# A nanobody against the protease Prp

The target is the ribosomal-processing cysteine protease Prp from *Lapidilactobacillus*.

Target sequence: MIQVVLHHEGDLTTPIDGYRIYGHANYAEKGQDIVCAAVSVLSVTITDELEAPIIESHSDNTLGVTQFKDCPENRVLINALEHGLRSIQRDYGGFIAVNDATGGW

Starting nanobody: QVQLVESGGGLVQAGGSLRLSCAASGSIRFLLIMGWYRQAPGKQRELVAAITLTGRTNYADSVKGRFTISRDNAKNTVYLQMNSLKPGDTAVYYCNLILLEDLDVDEYWGQGTQVTVSS

The predicted pose of the binder on its target:
Amino acid sequence: MIQVVLHHEGDLTTPIDGYRIYGHANYAEKGQDIVCAAVSVLSVTITDELEAPIIESHSDNTLGVTQFKDCPENRVLINALEHGLRSIQRDYGGFIAVNDATGGW
Amino acid sequence: QVQLVESGGGLVQAGGSLRLSCAASGSIRFLLIMGWYRQAPGKQRELVAAITLTGRTNYADSVKGRFTISRDNAKNTVYLQMNSLKPGDTAVYYCNLILLEDLDVDEYWGQGTQVTVSS
Repeated sequence: MIQVVLHHEGDLTTPIDGYRIYGHANYAEKGQDIVCAAVSVLSVTITDELEAPIIESHSDNTLGVTQFKDCPENRVLINALEHGLRSIQRDYGGFIAVNDATGGW
Repeated sequence: QVQLVESGGGLVQAGGSLRLSCAASGSIRFLLIMGWYRQAPGKQRELVAAITLTGRTNYADSVKGRFTISRDNAKNTVYLQMNSLKPGDTAVYYCNLILLEDLDVDEYWGQGTQVTVSS
């Protein structure tokens, strides 16, 4: 199951200021998993366009993205990321979980 | 597999310049980011500079305006131009890259190159 953590600066009404993505959907075999492919392309495309992100790999095969600039361009990109991930969760709910976090990760 | 080879480190006097190079070889697909980290004795490894596939850059506050990261896509090589060097820049500098294929995160590190800035 793909795990997505969307981190908020304050409470859940504040902007997303970071995200972590890890795990695999196990919808199909590697190279044929349309759920993994959709999440991967969306994540890479948005991450690559962010202004001034910190991009890290964590120990659990986790992509972490934080500390990107608070600007209108990044807010649009982050909104698109969130909406895309939640849309995938709606249609593939057994294969991806999108969760919100505040404070610690 | 990917191999990273750093070069360009050495001893330099304060106010001087060095240019670090990191050549990536092997199966380079789905590149997300390349960058430089450094570690001084007794300190944690810290990000110095990073550059994404599309050329977006990020710098540690301590090096902004002095260091410039750049990339040669044809050679899979990343460079760190270090100007106005200070004794506090003394560290082992490590090249890093992250690949992301279908949520498989692959991270690679170089062996490190020593930079020593004398006062």

All structures and outcomes described here come from prediction rather than measurement.

## Around the target's Val44 and Ile55

The first trial is F30G+L100V. In the binder, Phe30 of CDR1 has no steady target contact, while Leu100 of CDR3 rests on target Val44. The F30G+L100V form is predicted to grip more tightly and becomes the working design. Val100 keeps that contact and Gly30 makes none. Binder Leu103 gains a backbone hydrogen bond to target Ser40, while binder Arg56 loses its salt bridge to target Glu51. These shifts do not clearly explain the gain.

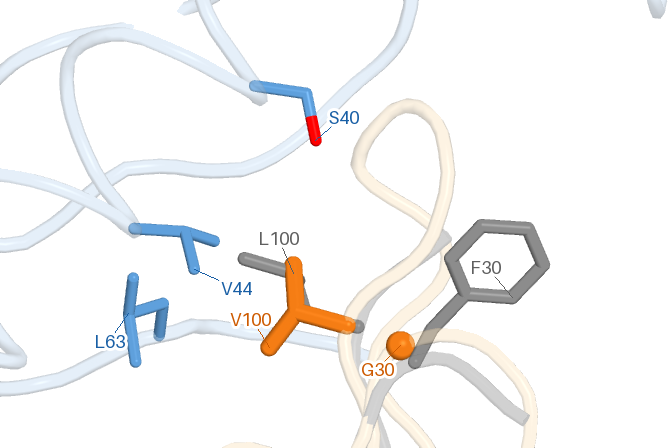
F30G+L100V with target Ser40, Val44 and Leu63; old side chains are gray, new ones orange and target residues blue. In every panel, a dashed line is a polar contact in that particular model; the text goes by what most predictions agree on, which may be fewer bonds.

I33Q changes a CDR1 isoleucine lying against target Ile55. With I33Q in place, predicted binding is about the same, so the working design stays. Glutamine retains the packing and hydrogen-bonds to the Ile55 backbone, but binder Leu53 loses its backbone bond to target Asp48, perhaps offsetting the benefit.

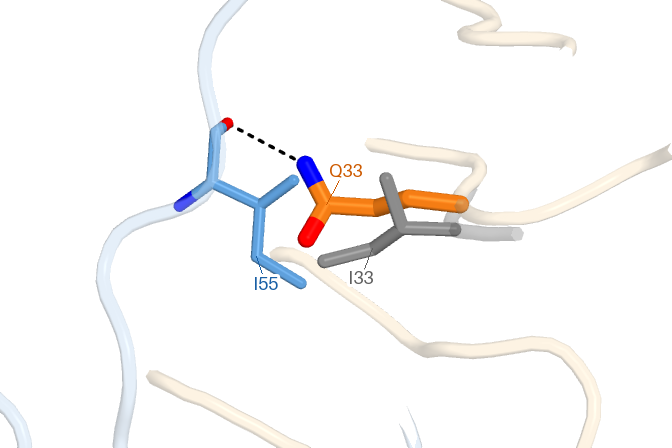
I33Q beside target Ile55.

## CDR2 and the acidic helix end

N58F+D104K replaces Asn58, hydrogen-bonded to the backbone of target Pro53, and Asp104, which bonds to target His24 and pairs with target Lys30. The variant is predicted to be strongly affinity-lowering and is dropped. No reliable bound arrangement emerges. Phenylalanine cannot make asparagine's side-chain bond, and lysine may repel Lys30, but their effects cannot be separated.

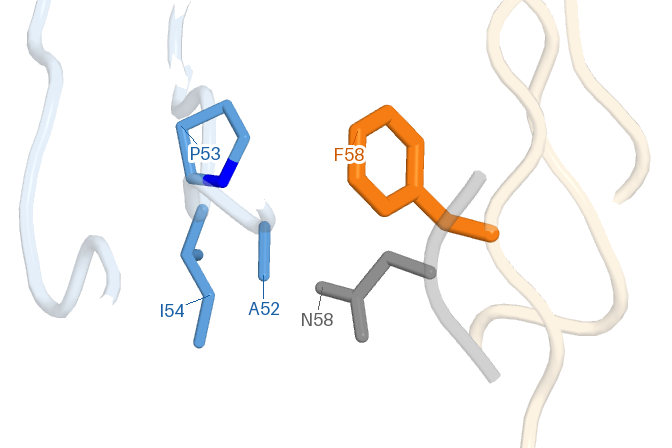
N58F near target Ala52, Pro53 and Ile54.

R56L+E107D alters Arg56, salt-bridged to target Glu49, and Glu107, which touches target Ser57. The computed consequence is greatly weakened binding, and neither mutation is kept. Both new residues touch the same partners, but leucine cannot pair with a charge, and binder Thr54 loses hydrogen bonds to target Asp48. A poorer match to this acidic patch is the likely cause.

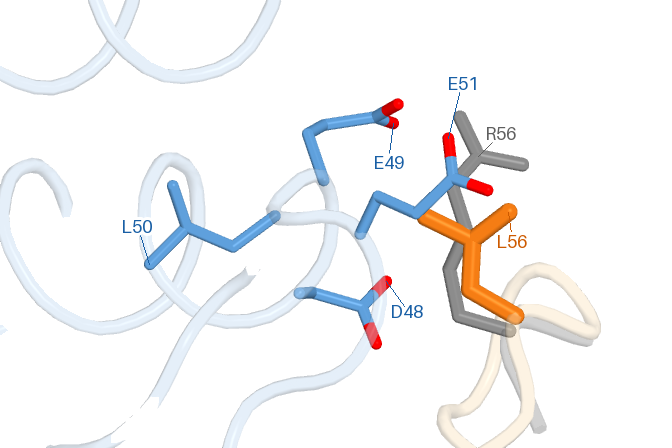
R56L with target Asp48, Glu49, Leu50 and Glu51.

T54S removes a methyl group from a CDR2 threonine that packs against and hydrogen-bonds to target Asp48. The T54S form is modelled as gripping more tightly and is carried forward. Serine gives up the packing but keeps the bonds. Binder Thr52 gains a bond to the Asp48 backbone, and binder Arg56 regains target Glu51, suggesting that the smaller residue lets the loop settle better.

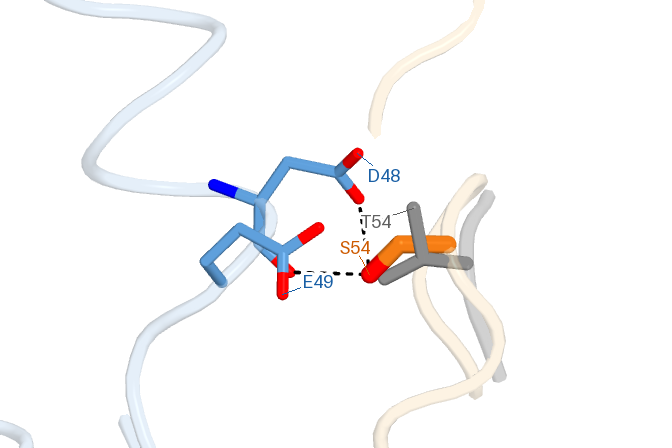
T54S beside target Asp48 and Glu49.

## The CDR3 tip and the CDR2 flank

L32M+L103I changes Leu32, which lies on target Thr47, Asp48 and Ile55, and Leu103, nestled against target Ile2, Val39 and Ser40. With both in place, predicted binding is far weaker, and the working design stands. Met32 has no steady contact. Ile103 keeps the packing and adds target His24, but loses a backbone bond to target Asn61. Either loss could matter.

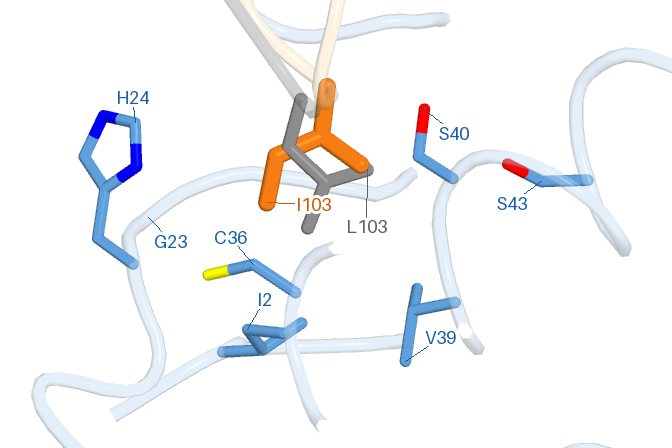
L103I among target residues including Ile2, His24, Val39 and Ser40.

L103Y+E107L changes that same Leu103 along with Glu107, the neighbor of target Ser57. The variant is computed to be sharply affinity-lowering and is set aside. It cannot be placed on the target with confidence, so its contacts are unknown. Tyrosine may be too bulky for the leucine's site, though the loss of glutamate could also contribute.

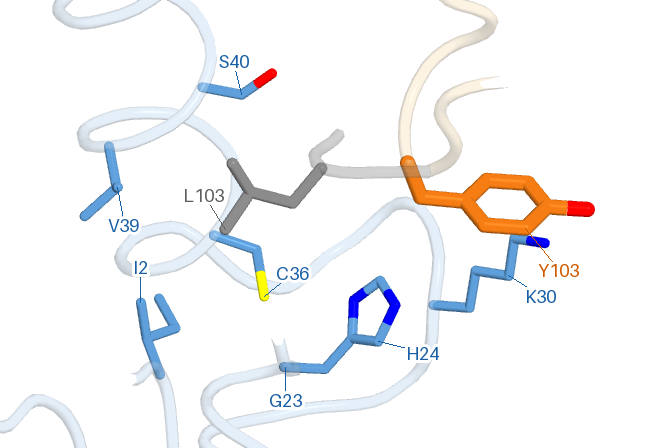
L103Y laid onto the earlier design's pose, near target Ile2, His24, Cys36 and Val39.

L53N+R56K alters Leu53, whose backbone bonds to target Asp48, and Arg56, salt-bridged to target Glu49 and Glu51. The predicted consequence is strengthened binding, and both mutations join the working design. Asn53 and Lys56 reproduce the old contacts, while binder Ser54 loses a bond to Asp48. Lysine appears able to supply the positive charge, but the contacts leave the improvement unexplained.

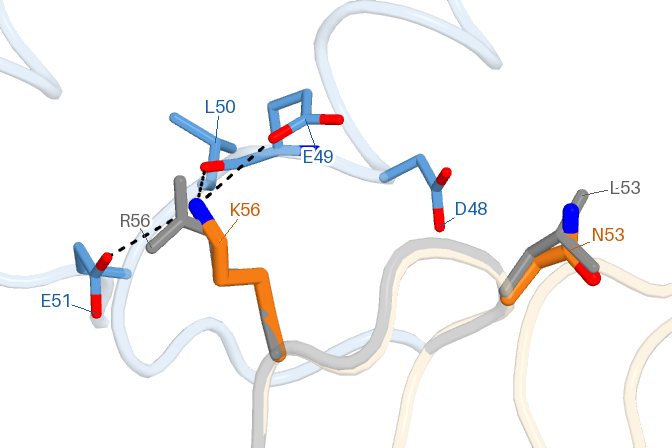
L53N+R56K with target Asp48, Glu49, Leu50 and Glu51.

D102R+L103F replaces Asp102, hydrogen-bonded to target Ala37 and Ser40, and Leu103, which now also touches target Cys36. This form is expected to grip far less tightly and is discarded. Arg102 loses the bond to the Ala37 backbone, and Phe103 leaves Cys36 while reaching target Ile21, Tyr22 and Gly23. In CDR2, Lys56 loses its bridge to target Glu51, so the larger residues may shift the whole binder.

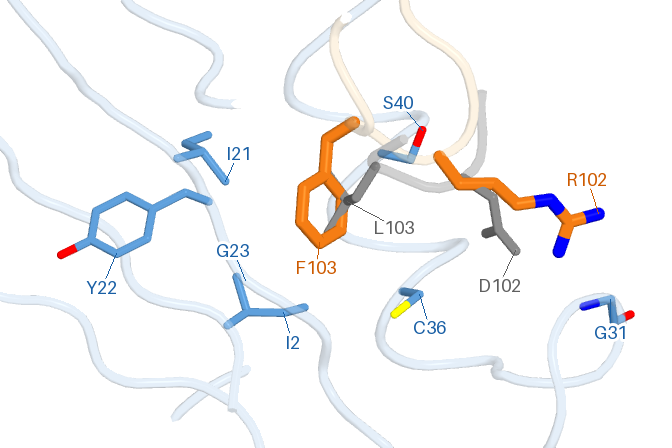
D102R+L103F near target Ile2, Ile21, Tyr22, Cys36 and Ser40.

## The hydrophobic center and its polar rim

T52L+V100W changes Thr52, hydrogen-bonded to target Asp48, and Val100, which touches only target Val44. With the pair in place, predicted binding is stronger, and this becomes the working design. Leu52 gives up the hydrogen bonds and lies against target Asp48 and Pro53. Trp100 spans the target's helical Ser43 and Val44 and its strand residues Ile21 and Leu63, and binder Leu32 also reaches Leu63. The indole plausibly fills space between helix and sheet, although neither mutation is tested alone.

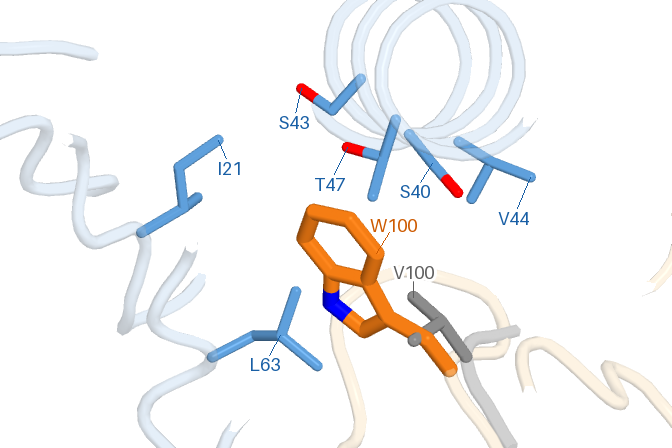
V100W among target Ile21, Ser43, Val44 and Leu63.

N53P+D104N alters Asn53, whose backbone bonds to target Asp48, and Asp104, which engages target His24, Asn61 and Lys30. The variant is predicted to be affinity-lowering and is not kept. Proline, lacking an amide hydrogen, merely rests against Asp48. Asn104 keeps the hydrogen bonds but loses the Lys30 salt bridge. Both losses probably carry a cost.

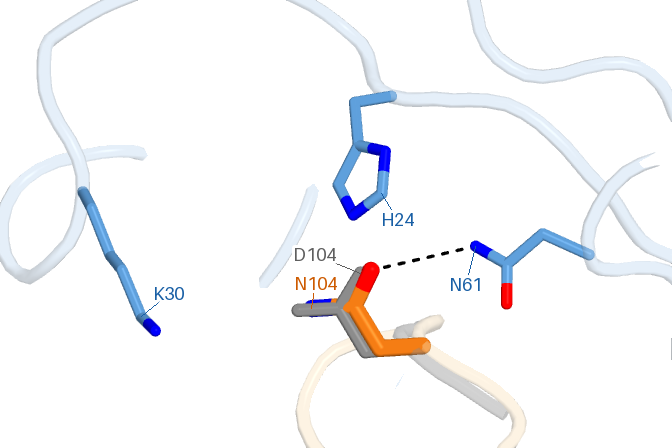
D104N with target His24, Lys30 and Asn61.

W100I+D102Y replaces Trp100, between the target's helix and sheet, and Asp102, whose backbone bonds to target His24 and Ser40. The modelled consequence is much weaker binding, leaving the working design unchanged. Ile100 reaches only target Val44 and Leu63, and Tyr102 touches target Ala37 but loses the His24 bond. An underfilled center and a disturbed loop may both contribute.

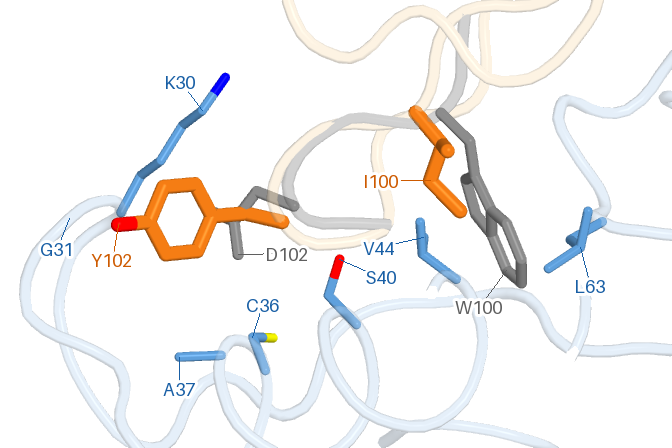
W100I+D102Y near target Ala37, Ser40, Val44 and Leu63.

L52I+S54L changes Leu52, lying on target Asp48 and Pro53, and Ser54, hydrogen-bonded to Asp48. This form is predicted to grip far less tightly and is dropped. Ile52 loses Pro53, and Leu54 touches target Asp48 and Glu49 without hydrogen bonds. Binder Leu32 also loses its packing. A nonpolar side chain against carboxylates is probably unfavorable, though isoleucine's different branching may matter too.

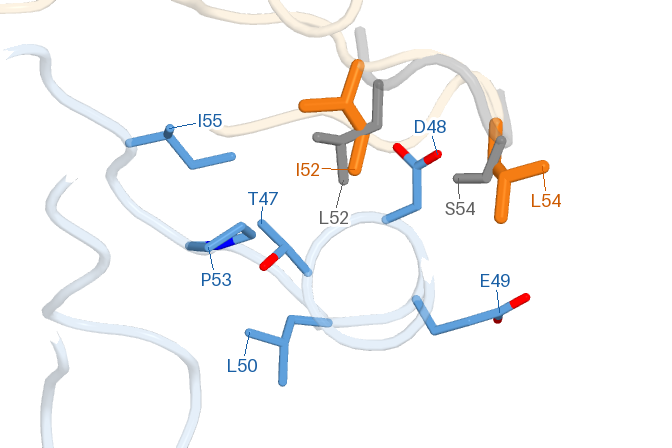
L52I+S54L near target Asp48, Glu49, Pro53 and Ile55.

I98F+W100V alters Ile98, which contacts target Ile55 and Glu56, and Trp100 in its site around target Val44. With both in place, computed binding is weaker, and the working design remains. Phe98 additionally reaches target Ser57 and Leu63, but Val100 holds only Val44. Extra packing along the sheet apparently does not replace the indole.

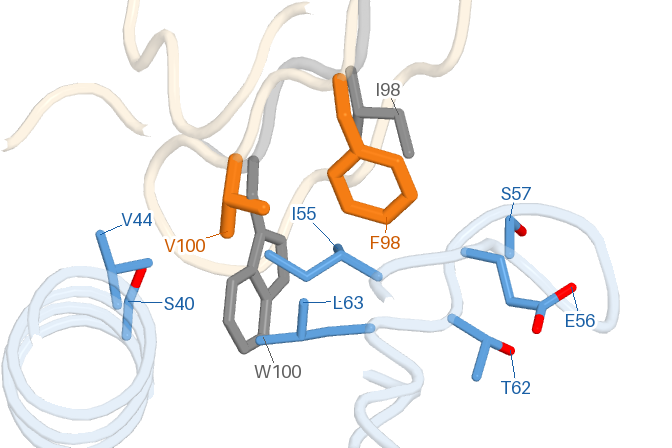
I98F+W100V with target Val44, Ile55, Glu56, Ser57 and Leu63.

L52F+L103I replaces Leu52, on target Asp48 and Pro53, and Leu103, on target Ile2, Cys36, Val39 and Ser40. The variant is predicted to be strongly affinity-lowering and is set aside. Phe52 adds target Ile55, while binder Asn58 loses target Ala52. Ile103 reaches target Ile21 and Tyr22 and again loses the backbone bond to target Asn61. Branching near the backbone may distort CDR3, but L103I is never isolated.

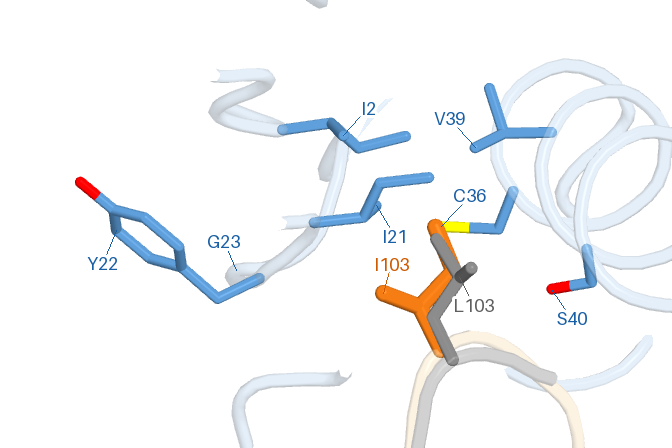
L103I among target Ile2, Ile21, Tyr22, Cys36 and Val39.

## Charges on either side of the center

D104A removes the carboxylate that bonds to target His24 and Asn61 and pairs with target Lys30. The predicted consequence is weakened binding, so aspartate stays. Alanine only grazes Asn61, and binder Asp102 and Leu103 lose backbone bonds to the target. This single mutation suggests that Asp104 both holds its own partners and steadies the loop.

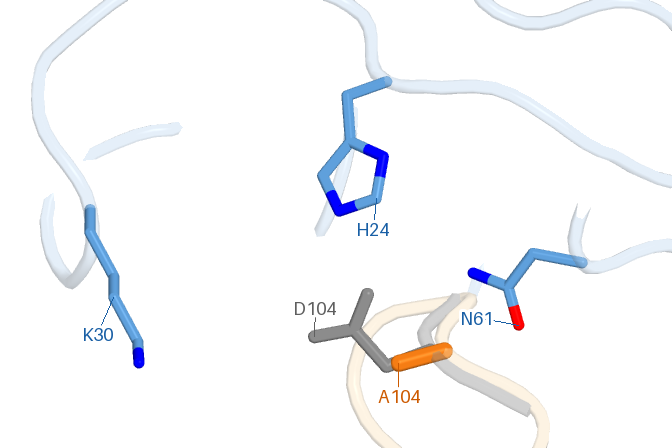
D104A with target His24, Lys30 and Asn61.

N53R+W100M changes Asn53, backbone-bonded to target Asp48, and Trp100, against target Ile21, Ser43, Val44 and Leu63. This form is modelled as gripping less tightly and is not adopted. Arg53 adds a salt bridge to Asp48, but Met100 keeps only Val44 and Leu63. The new charge pair seemingly cannot make up for the missing ring.

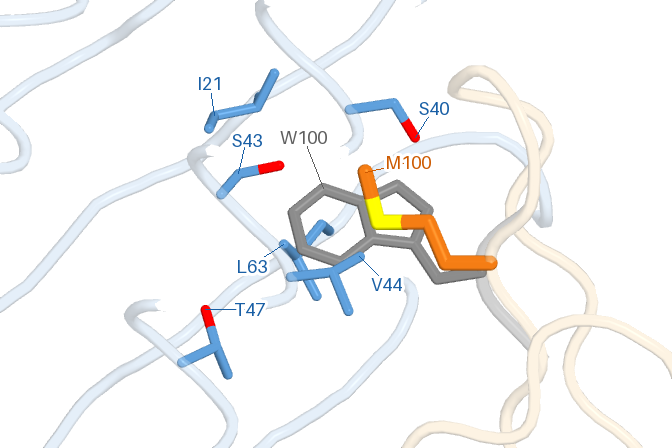
W100M among target Ile21, Ser43, Val44 and Leu63.

K56A truncates the lysine that lies along target Glu49 and pairs with target Glu51. With K56A in place, predicted binding is weaker than for the working design, which is retained. Alanine just brushes target Leu50, so the lost charge pair and packing are the likely cause.

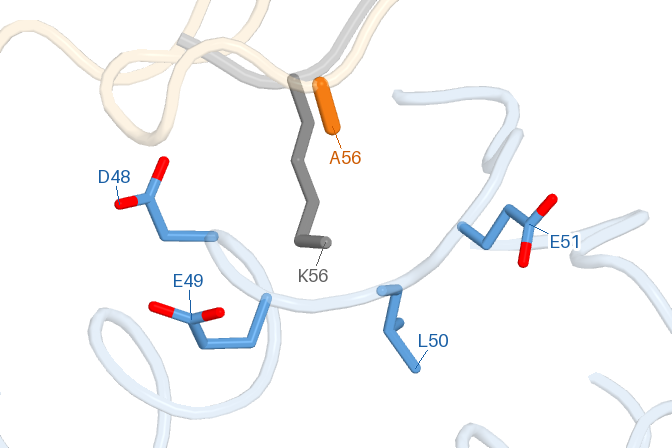
K56A with target Asp48, Glu49, Leu50 and Glu51.

## The whole interface

The best design comes from the T52L+V100W trial and carries F30G+T52L+L53N+T54S+R56K+L100W relative to the start. It is predicted to bind far better than the starting nanobody, with a confidently modelled interface.

Final sequence: QVQLVESGGGLVQAGGSLRLSCAASGSIRGLLIMGWYRQAPGKQRELVAAILNSGKTNYADSVKGRFTISRDNAKNTVYLQMNSLKPGDTAVYYCNLILWEDLDVDEYWGQGTQVTVSS

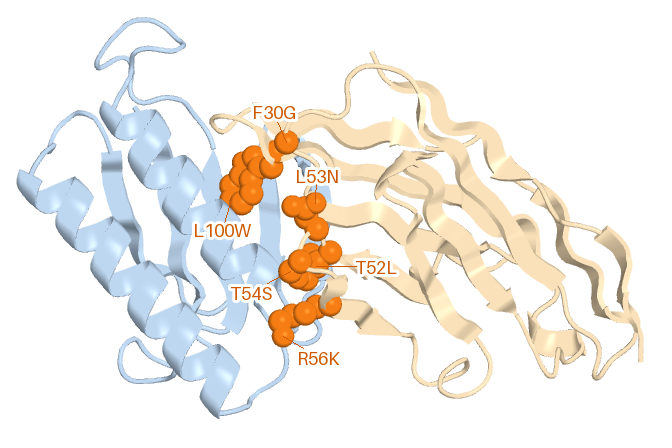
The final complex, with the target pale blue, the binder pale orange and side chains that differ from the start as orange spheres.

The predictions favor a hydrophobic center flanked by complementary charges. In the binder's CDR3, that means tryptophan at 100 between the target's helix and sheet, leucine at 103 against target Ile2 and Val39, and aspartate at 104 facing target His24 and Lys30. In CDR2, they favor a small hydroxyl residue at 54 for target Asp48 and a positive charge at 56 near target Glu49 and Glu51. Binder Leu32 and Leu52 supply packing in between.

Single mutations support the choices at binder positions 54, 56 and 104, while the others rest on paired changes. Within that limit, the predictions argue against shrinking Trp100, putting isoleucine or an aromatic ring at 103, placing a bulky nonpolar residue at 54, or removing the charge at 56 or 104.